# Minibinder variants against a stress-response A/B barrel protein

The target is a stress-response A/B barrel domain-containing protein from Pseudomonadota.

Target sequence: MITHVVLFKLLPGFTADSAPVQAFHAAMLELPGKIPLIKSWSCGFNTVPDAQAAHYVLVAGFESQADLFAYFEHPAHVAAVCCLDGAAELLFGDIGLKVR

Starting binder sequence: SLEEEFEGLINYVEKAIAWGRANGYPSALMELANVIHAHMRHALREFRESDAEGNPEELRDFEEEMRELMEIANRALKSFRAERKKVLARKAAQ

Structure prediction before any mutation:
């Protein structure tokens, strides 16, 4: 099991109410229904505003490295992330990688 | 050797990421490239810190992971080259 975490920081001029951000959120909510590889999914807007806090958070689970990267390449995932082109920066973290 | 090919591909992905960042590639492509790059570097570090070359079963497991990551990286690089073509076409049309 790999836990994939992404923090989204909106660029100046964008808020949760911005049209591209709302489109992004709507698309993100639909991904578990479109991508069977997703084994757990939690996403949403940050509820405790702060200069150091991200604006949106994704926590997702996958069974393998191959599944994680198949998810990245899935057209529904690509479409969701593209909603935020020019509107956000991303920071990622992956835990639970295969141990040898 | 597979190790040398793997490290060479890591370096190539790193250069592709720099190009993509400088040319404003879509966030989805940049995310994929950055994550595969991080996974590849981690896999190479684990291999070098292991005693796998003295353990055939462990060596096989590392080599399979490296080949899988190389396949993923090559697909990402193919997408990067396709995006470069689009960027250059747009600049030529302006």
């Amino acid at each position: 099991m790999i836990t994939h975490v992404v923090l989204f920081k909106l660029l100046p001029g964008f808020t949760a109410d911005s049209a591209p951000v709302q489109a992004f959120h709507a698309a993100m909510l639909e991904l578990p229904g479109k991508i069977p590889l997703i084994k757990s999914w939690s996403c949403g807007f940050n509820t405790v505003p702060d200069a150091q806090a991200a604006h949106y958070v994704l926590v997702a689970g996958f069974e393998s490295q191959a599944d994680l990267f198949a998810y990245f390449e899935h057209p529904a995932h690509v479409a969701a992330v593209c909603c935020l082109d020019g509107a956000a920066e991303l920071l990622f973290g992956d835990i639970g990688l295969k141990v040898r | 050797s597979l190790e040398e090919e793997f490290e060479g591909l890591i370096n190539y992905v790193e250069k592709a990421i720099a190009w993509g960042r400088a040319n404003g590639y879509p966030s989805a492509l940049m995310e994929l490239a950055n994550v595969i790059h991080a996974h590849m570097r981690h896999a190479l570090r684990e291999f070098r810190e292991s005693d796998a070359e003295g353990n055939p079963e462990e060596l096989r497991d590392f080599e399979e992971e490296m080949r899988e990551l190389m396949e993923i990286a090559n697909r990402a690089l193919k997408s990067f080259r396709a995006e470069r073509k689009k960027v250059l076409a747009r600049k030529a049309a302006q």

Every effect comes from comparing modelled interfaces, so structures and outcomes alike are computed, not measured.

## Methionine in place of Phe62

Does methionine in place of Phe62 make this a better binder?

Prediction: No, it is about the same. On binder helix 3, either side chain rests against target Arg100, suggesting that the ring is dispensable. The starting sequence remains the working design.

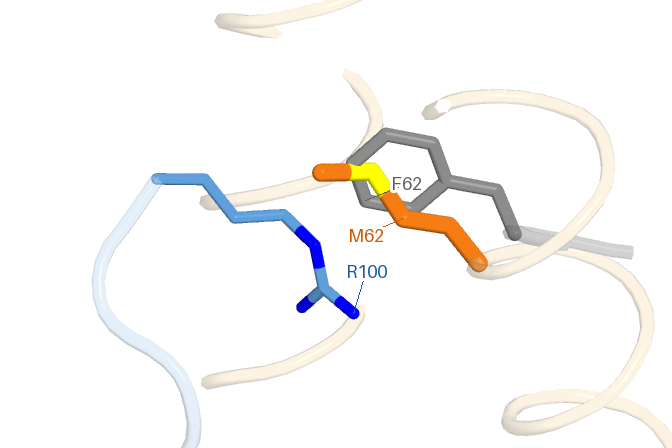
Binder Phe62 (gray) and its methionine replacement (orange), with target Arg100 (blue). Throughout, dashed lines are the polar contacts of just the one model drawn; the text counts only contacts that most of the models share.

## Tryptophan in place of Ile36

Would a variant with tryptophan in place of Ile36 be preferred for engaging the target?

Prediction: No, the working design is expected to bind far better. Both residues touch target Phe69 from binder helix 2, but neighbouring Val35 now loses that contact. The bulky indole may crowd the site.

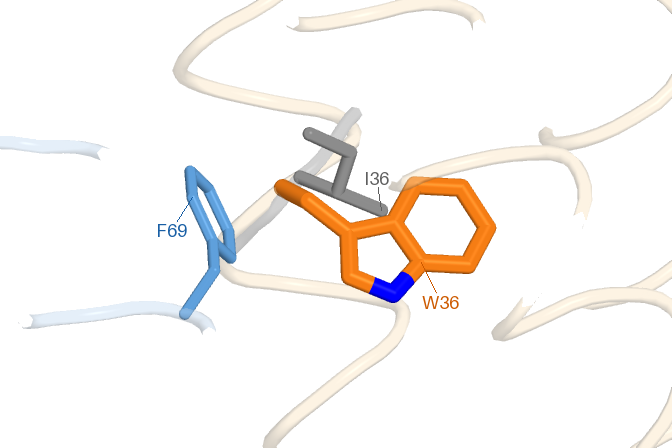
Tryptophan in place of Ile36, with target Phe69.

## Leucine in place of His39

With leucine in place of His39, would binding suffer?

Prediction: Yes, modelled binding suffers greatly. On helix 2, histidine touches target Phe69 and Leu97 and hydrogen-bonds to target Asp94. Leucine cannot form that bond, a plausible cause, though the variant's placement is too uncertain to tell.

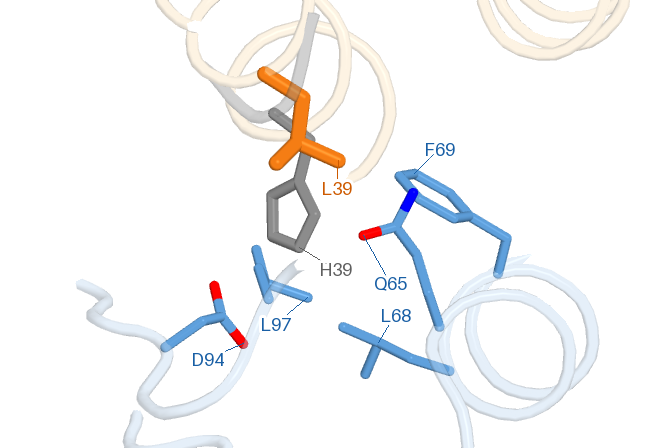
Leucine in place of His39, with target Phe69, Asp94 and Leu97.

## Threonine in place of Ser27

Does threonine in place of Ser27 give better affinity than the working design has?

Prediction: Yes, better computed affinity. This helix 2 position keeps its side-chain and backbone hydrogen bonds to target Asp85 and now also touches target Val81 and Leu90, probably through the added methyl group. Thr27 joins the working design.

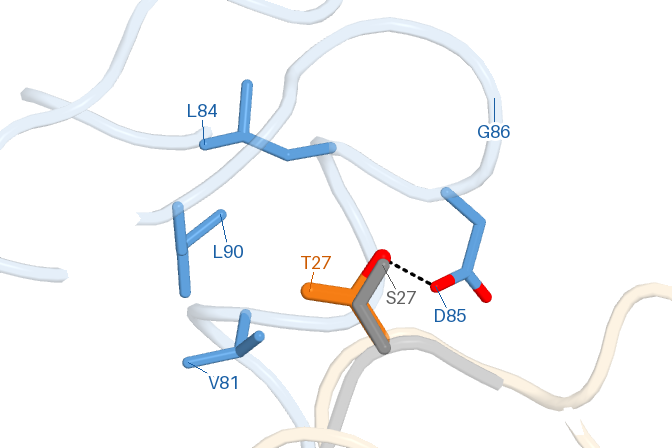
Threonine in place of Ser27, with target Val81, Asp85 and Leu90.

## Lysine in place of Arg75

Does lysine in place of Arg75 improve the binder?

Prediction: No, it makes it worse. The salt bridge from helix 3 to target Glu73 survives, but hydrogen bonds elsewhere, to target His77 and Gln65, disappear. Arginine's broader charged group may position the binder better.

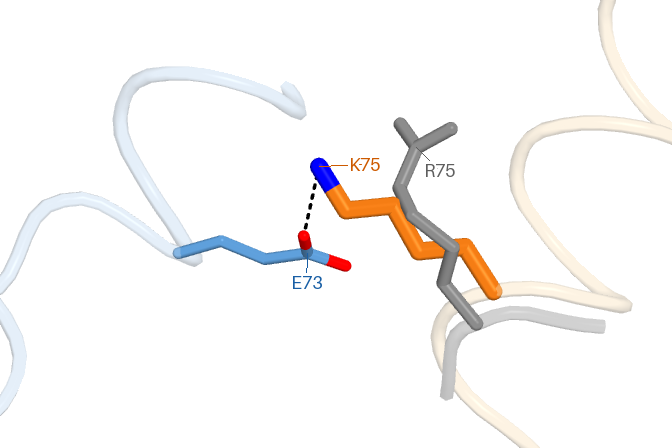
Lysine in place of Arg75, with target Glu73.

## Tyrosine in place of Leu32

Would tyrosine in place of Leu32 be preferred over the working design?

Prediction: No, neither is expected to bind better. Tyrosine keeps this helix 2 position against target Phe69 and Phe72 and adds a hydrogen bond to target Glu73, which may only offset lost bonds to water. Leu32 stays.

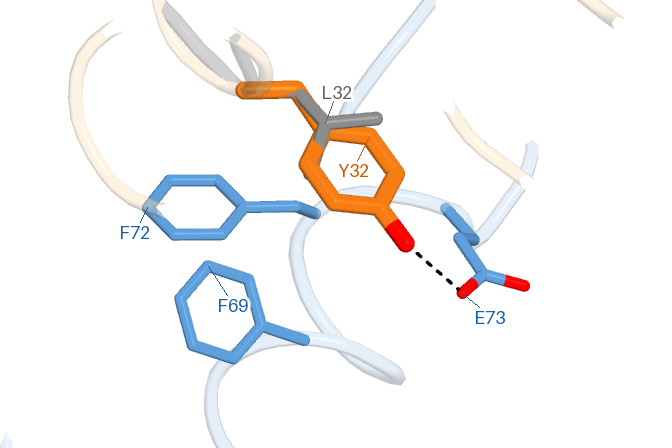
Tyrosine in place of Leu32, with target Phe69, Phe72 and Glu73.

## Tyrosine in place of Thr27

Would binding suffer with tyrosine in place of Thr27?

Prediction: Yes, predicted binding weakens. The ring still meets target Val81 and Leu90, but both hydrogen bonds to target Asp85 are lost. The site appears to suit a hydroxyl held close to the backbone.

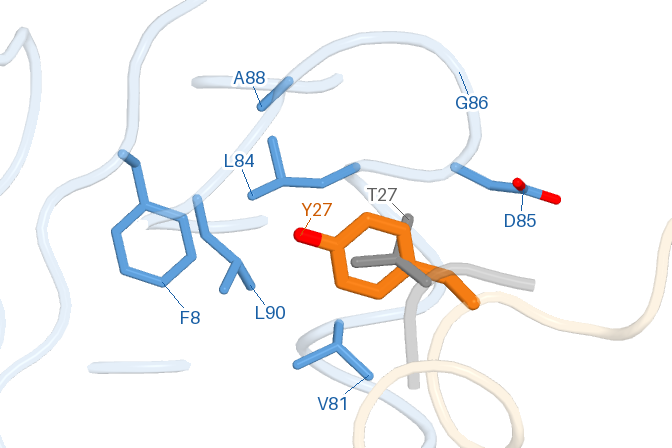
Tyrosine in place of Thr27, with target Val81, Asp85 and Leu90.

## Tyrosine in place of Arg75

Does tyrosine in place of Arg75 raise affinity?

Prediction: No, computed affinity is far poorer. The salt bridge to target Glu73 vanishes, and the binder docks differently, with tyrosine hydrogen-bonding to target Asn46 and His55. Arginine probably helps anchor the original arrangement.

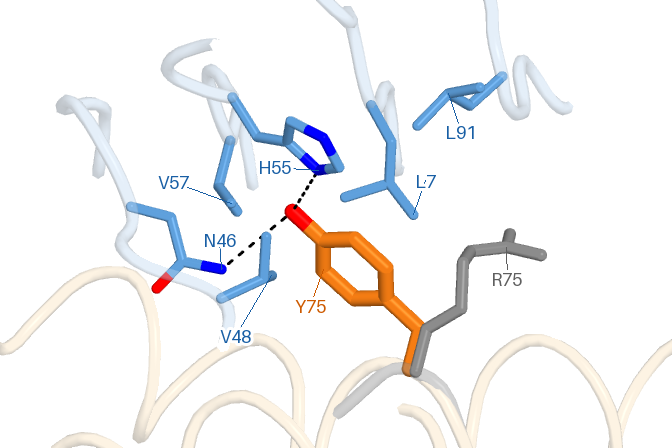
Tyrosine in place of Arg75, with the old binder overlaid on the new pose near target Asn46 and His55.

## Lysine in place of Ser79

Does lysine in place of Ser79 make a better binder?

Prediction: Yes, it does. Serine on helix 3 has no consistent partner, whereas the longer, positive lysine reaches target Glu73. A second salt bridge to that acid, alongside binder Arg75, may explain the gain. Lys79 is carried forward.

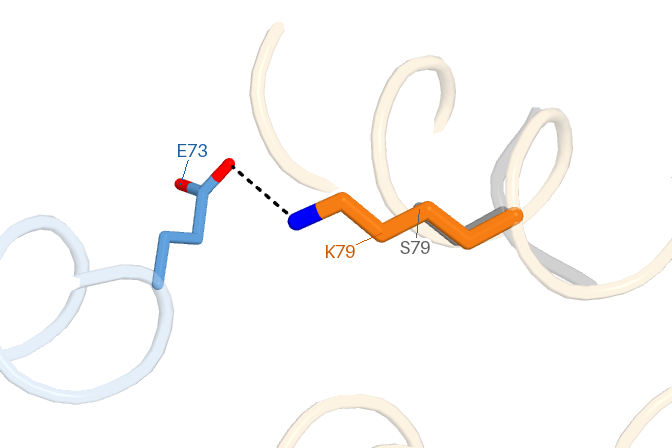
Lysine in place of Ser79, with target Glu73.

## Lysine in place of Asn34

Would lysine in place of Asn34 be preferred for engaging the target?

Prediction: No, modelled binding is similar. Either residue only grazes target Phe92 from helix 2. Binder Lys79 loses its salt bridge without evident cost, so that bridge may not fully explain its benefit. Asn34 stays.

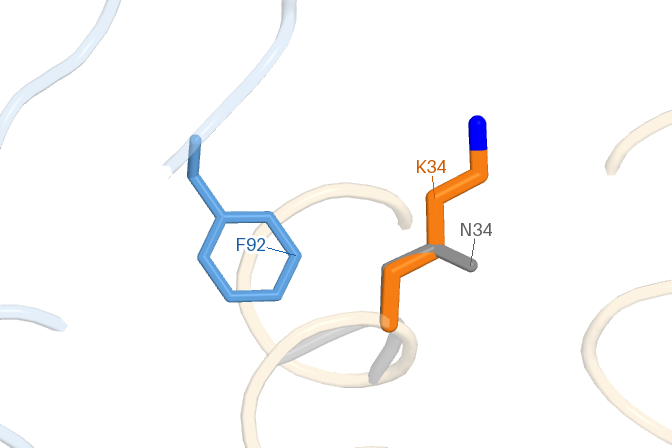
Lysine in place of Asn34, with target Phe92.

## Glutamate in place of Asp61

With glutamate in place of Asp61, would binding suffer?

Prediction: No, it is expected to hold steady. The longer acid on helix 3 turns a glancing contact with target Arg100 into a salt bridge. That loop residue may be too mobile to reward the pairing. Asp61 stays.

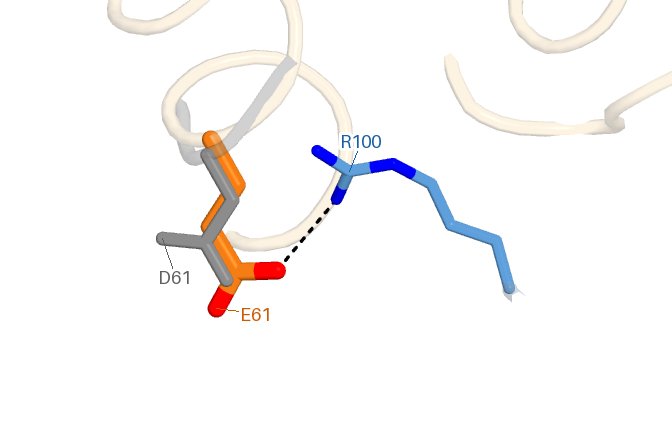
Glutamate in place of Asp61, with target Arg100.

## Leucine in place of both Ile36 and Glu58

Do leucines in place of Ile36 and Glu58 give better affinity?

Prediction: Yes, predicted affinity improves. Leu36 keeps the contact with target Phe69, while Leu58 on helix 3 lies against target Arg100, where glutamate had no steady partner. Binder Asp61 gains salt bridges to target Lys98 and Arg100. Neither substitution can be credited alone, and both join the working design.

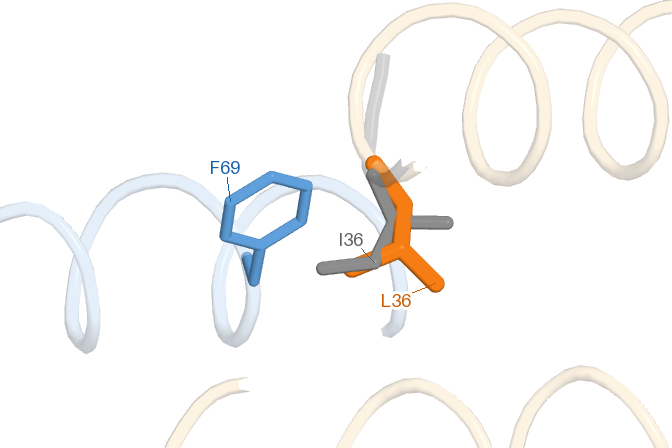
Leucine in place of Ile36, with target Phe69.

## Leucine in place of both Val35 and Lys79

Do leucines in place of Val35 and Lys79 improve the binder?

Prediction: No, they make it far worse. Leu35 adds target Leu68 to valine's three phenylalanine partners, but binder Glu31 loses its hydrogen bond to target His77. Leu79 gives up the bridge to target Glu73. Crowding, lost charge or both could be responsible.

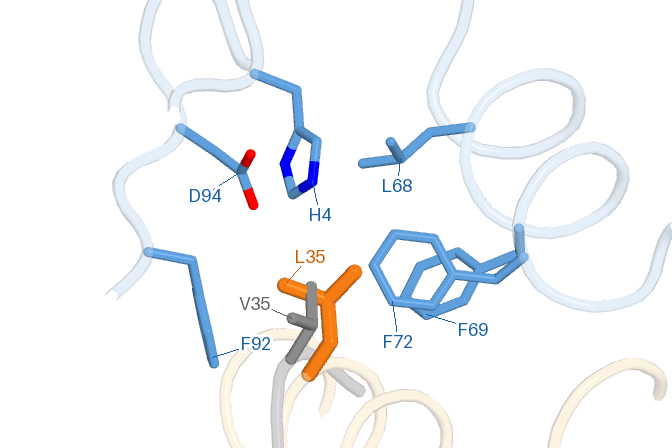
Leucine in place of Val35, with target Leu68, Phe69, Phe72 and Phe92.

## Tyrosine in place of Ala28, glutamate in place of Leu58

Would a variant with tyrosine in place of Ala28 and glutamate in place of Leu58 be preferred?

Prediction: No, the working design is expected to bind better. On helix 2, Tyr28 keeps alanine's contacts with target Val78 and Val81 and adds Cys82. Glu58 lets go of target Arg100, and binder Asp61 loses both salt bridges. Those losses may matter, but tyrosine's effect cannot be separated from them.

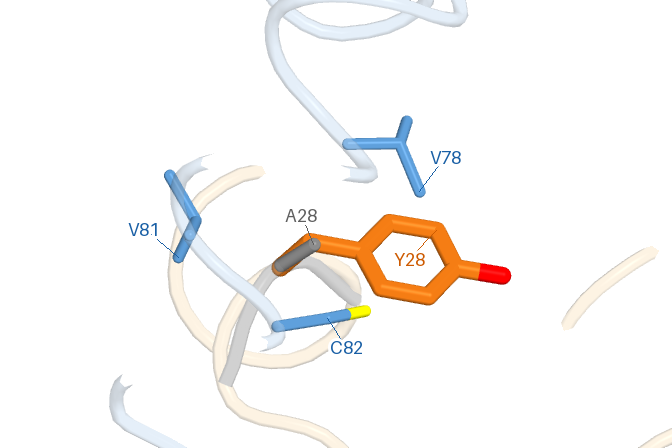
Tyrosine in place of Ala28, with target Val78, Val81 and Cys82.

## Methionine in place of Lys79

Would binding suffer with methionine in place of Lys79?

Prediction: Yes, computed binding falls sharply. The bridge to target Glu73 is lost and the binder settles differently, with methionine against target Val57. Uncharged serine allowed the original arrangement, so added hydrophobicity may contribute too.

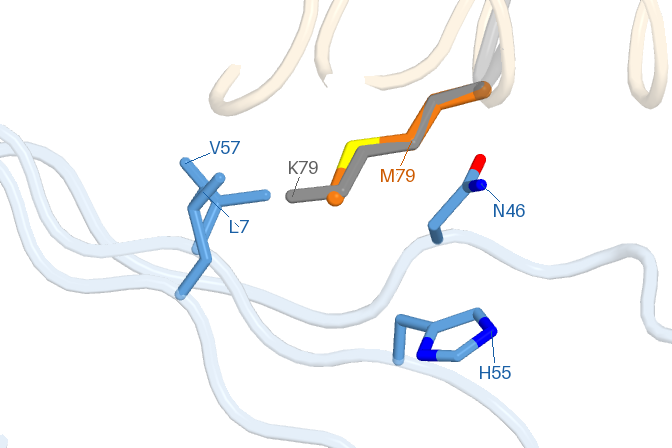
Methionine in place of Lys79, with the old binder overlaid on the new pose near target Val57.

## Tyrosine in place of Glu31, phenylalanine in place of Ile72

Do tyrosine in place of Glu31 and phenylalanine in place of Ile72 raise affinity?

Prediction: No, modelled affinity is about equal. On helix 2, tyrosine hydrogen-bonds to target His4 instead of His77 and spreads over more surface. On helix 3, phenylalanine reaches beyond target Phe69 to Ala66, Ala70 and Glu73. However, binder Thr27 leaves target Leu90 and binder Lys79 loses its bridge, perhaps cancelling the gains. Neither substitution is kept.

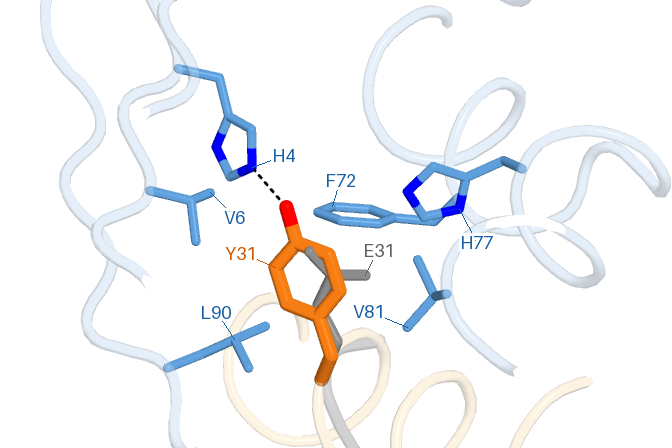
Tyrosine in place of Glu31, with target His4, Val6, Phe72 and His77.

## What this target wants from a binder

The best design carries Thr27, Leu36, Leu58 and Lys79. Its interface is confidently modelled, and it is predicted to bind far better than the start.

Final sequence: SLEEEFEGLINYVEKAIAWGRANGYPTALMELANVLHAHMRHALREFRESDAEGNPELLRDFEEEMRELMEIANRALKKFRAERKKVLARKAAQ

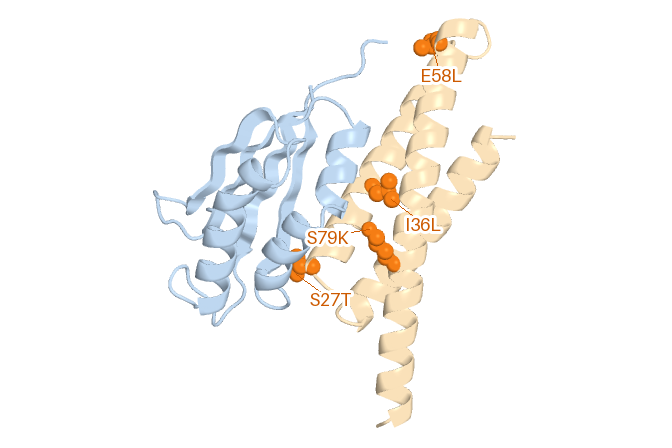
The final complex, with the target pale blue, the binder pale orange and substituted side chains as orange spheres.

On binder helix 2, the predictions favor aliphatic side chains at 32, 35 and 36 against the target's Phe69, Phe72 and Phe92 patch. Hydrogen bonds flank this core: threonine at 27 pairs with target Asp85, and histidine at 39 with target Asp94 and Gln65.

On helix 3, they favor arginine at 75 and lysine at 79 facing target Glu73. Binder Leu58, favored together with Leu36, joins the acids at 61 and 65 around target Arg100.

The predictions argue against large aromatics at binder positions 27 and 36, leucine at 39, and hydrophobic replacements at 75 or 79. Even lysine falls short at 75, and extra contacts alone do not reliably improve predicted binding.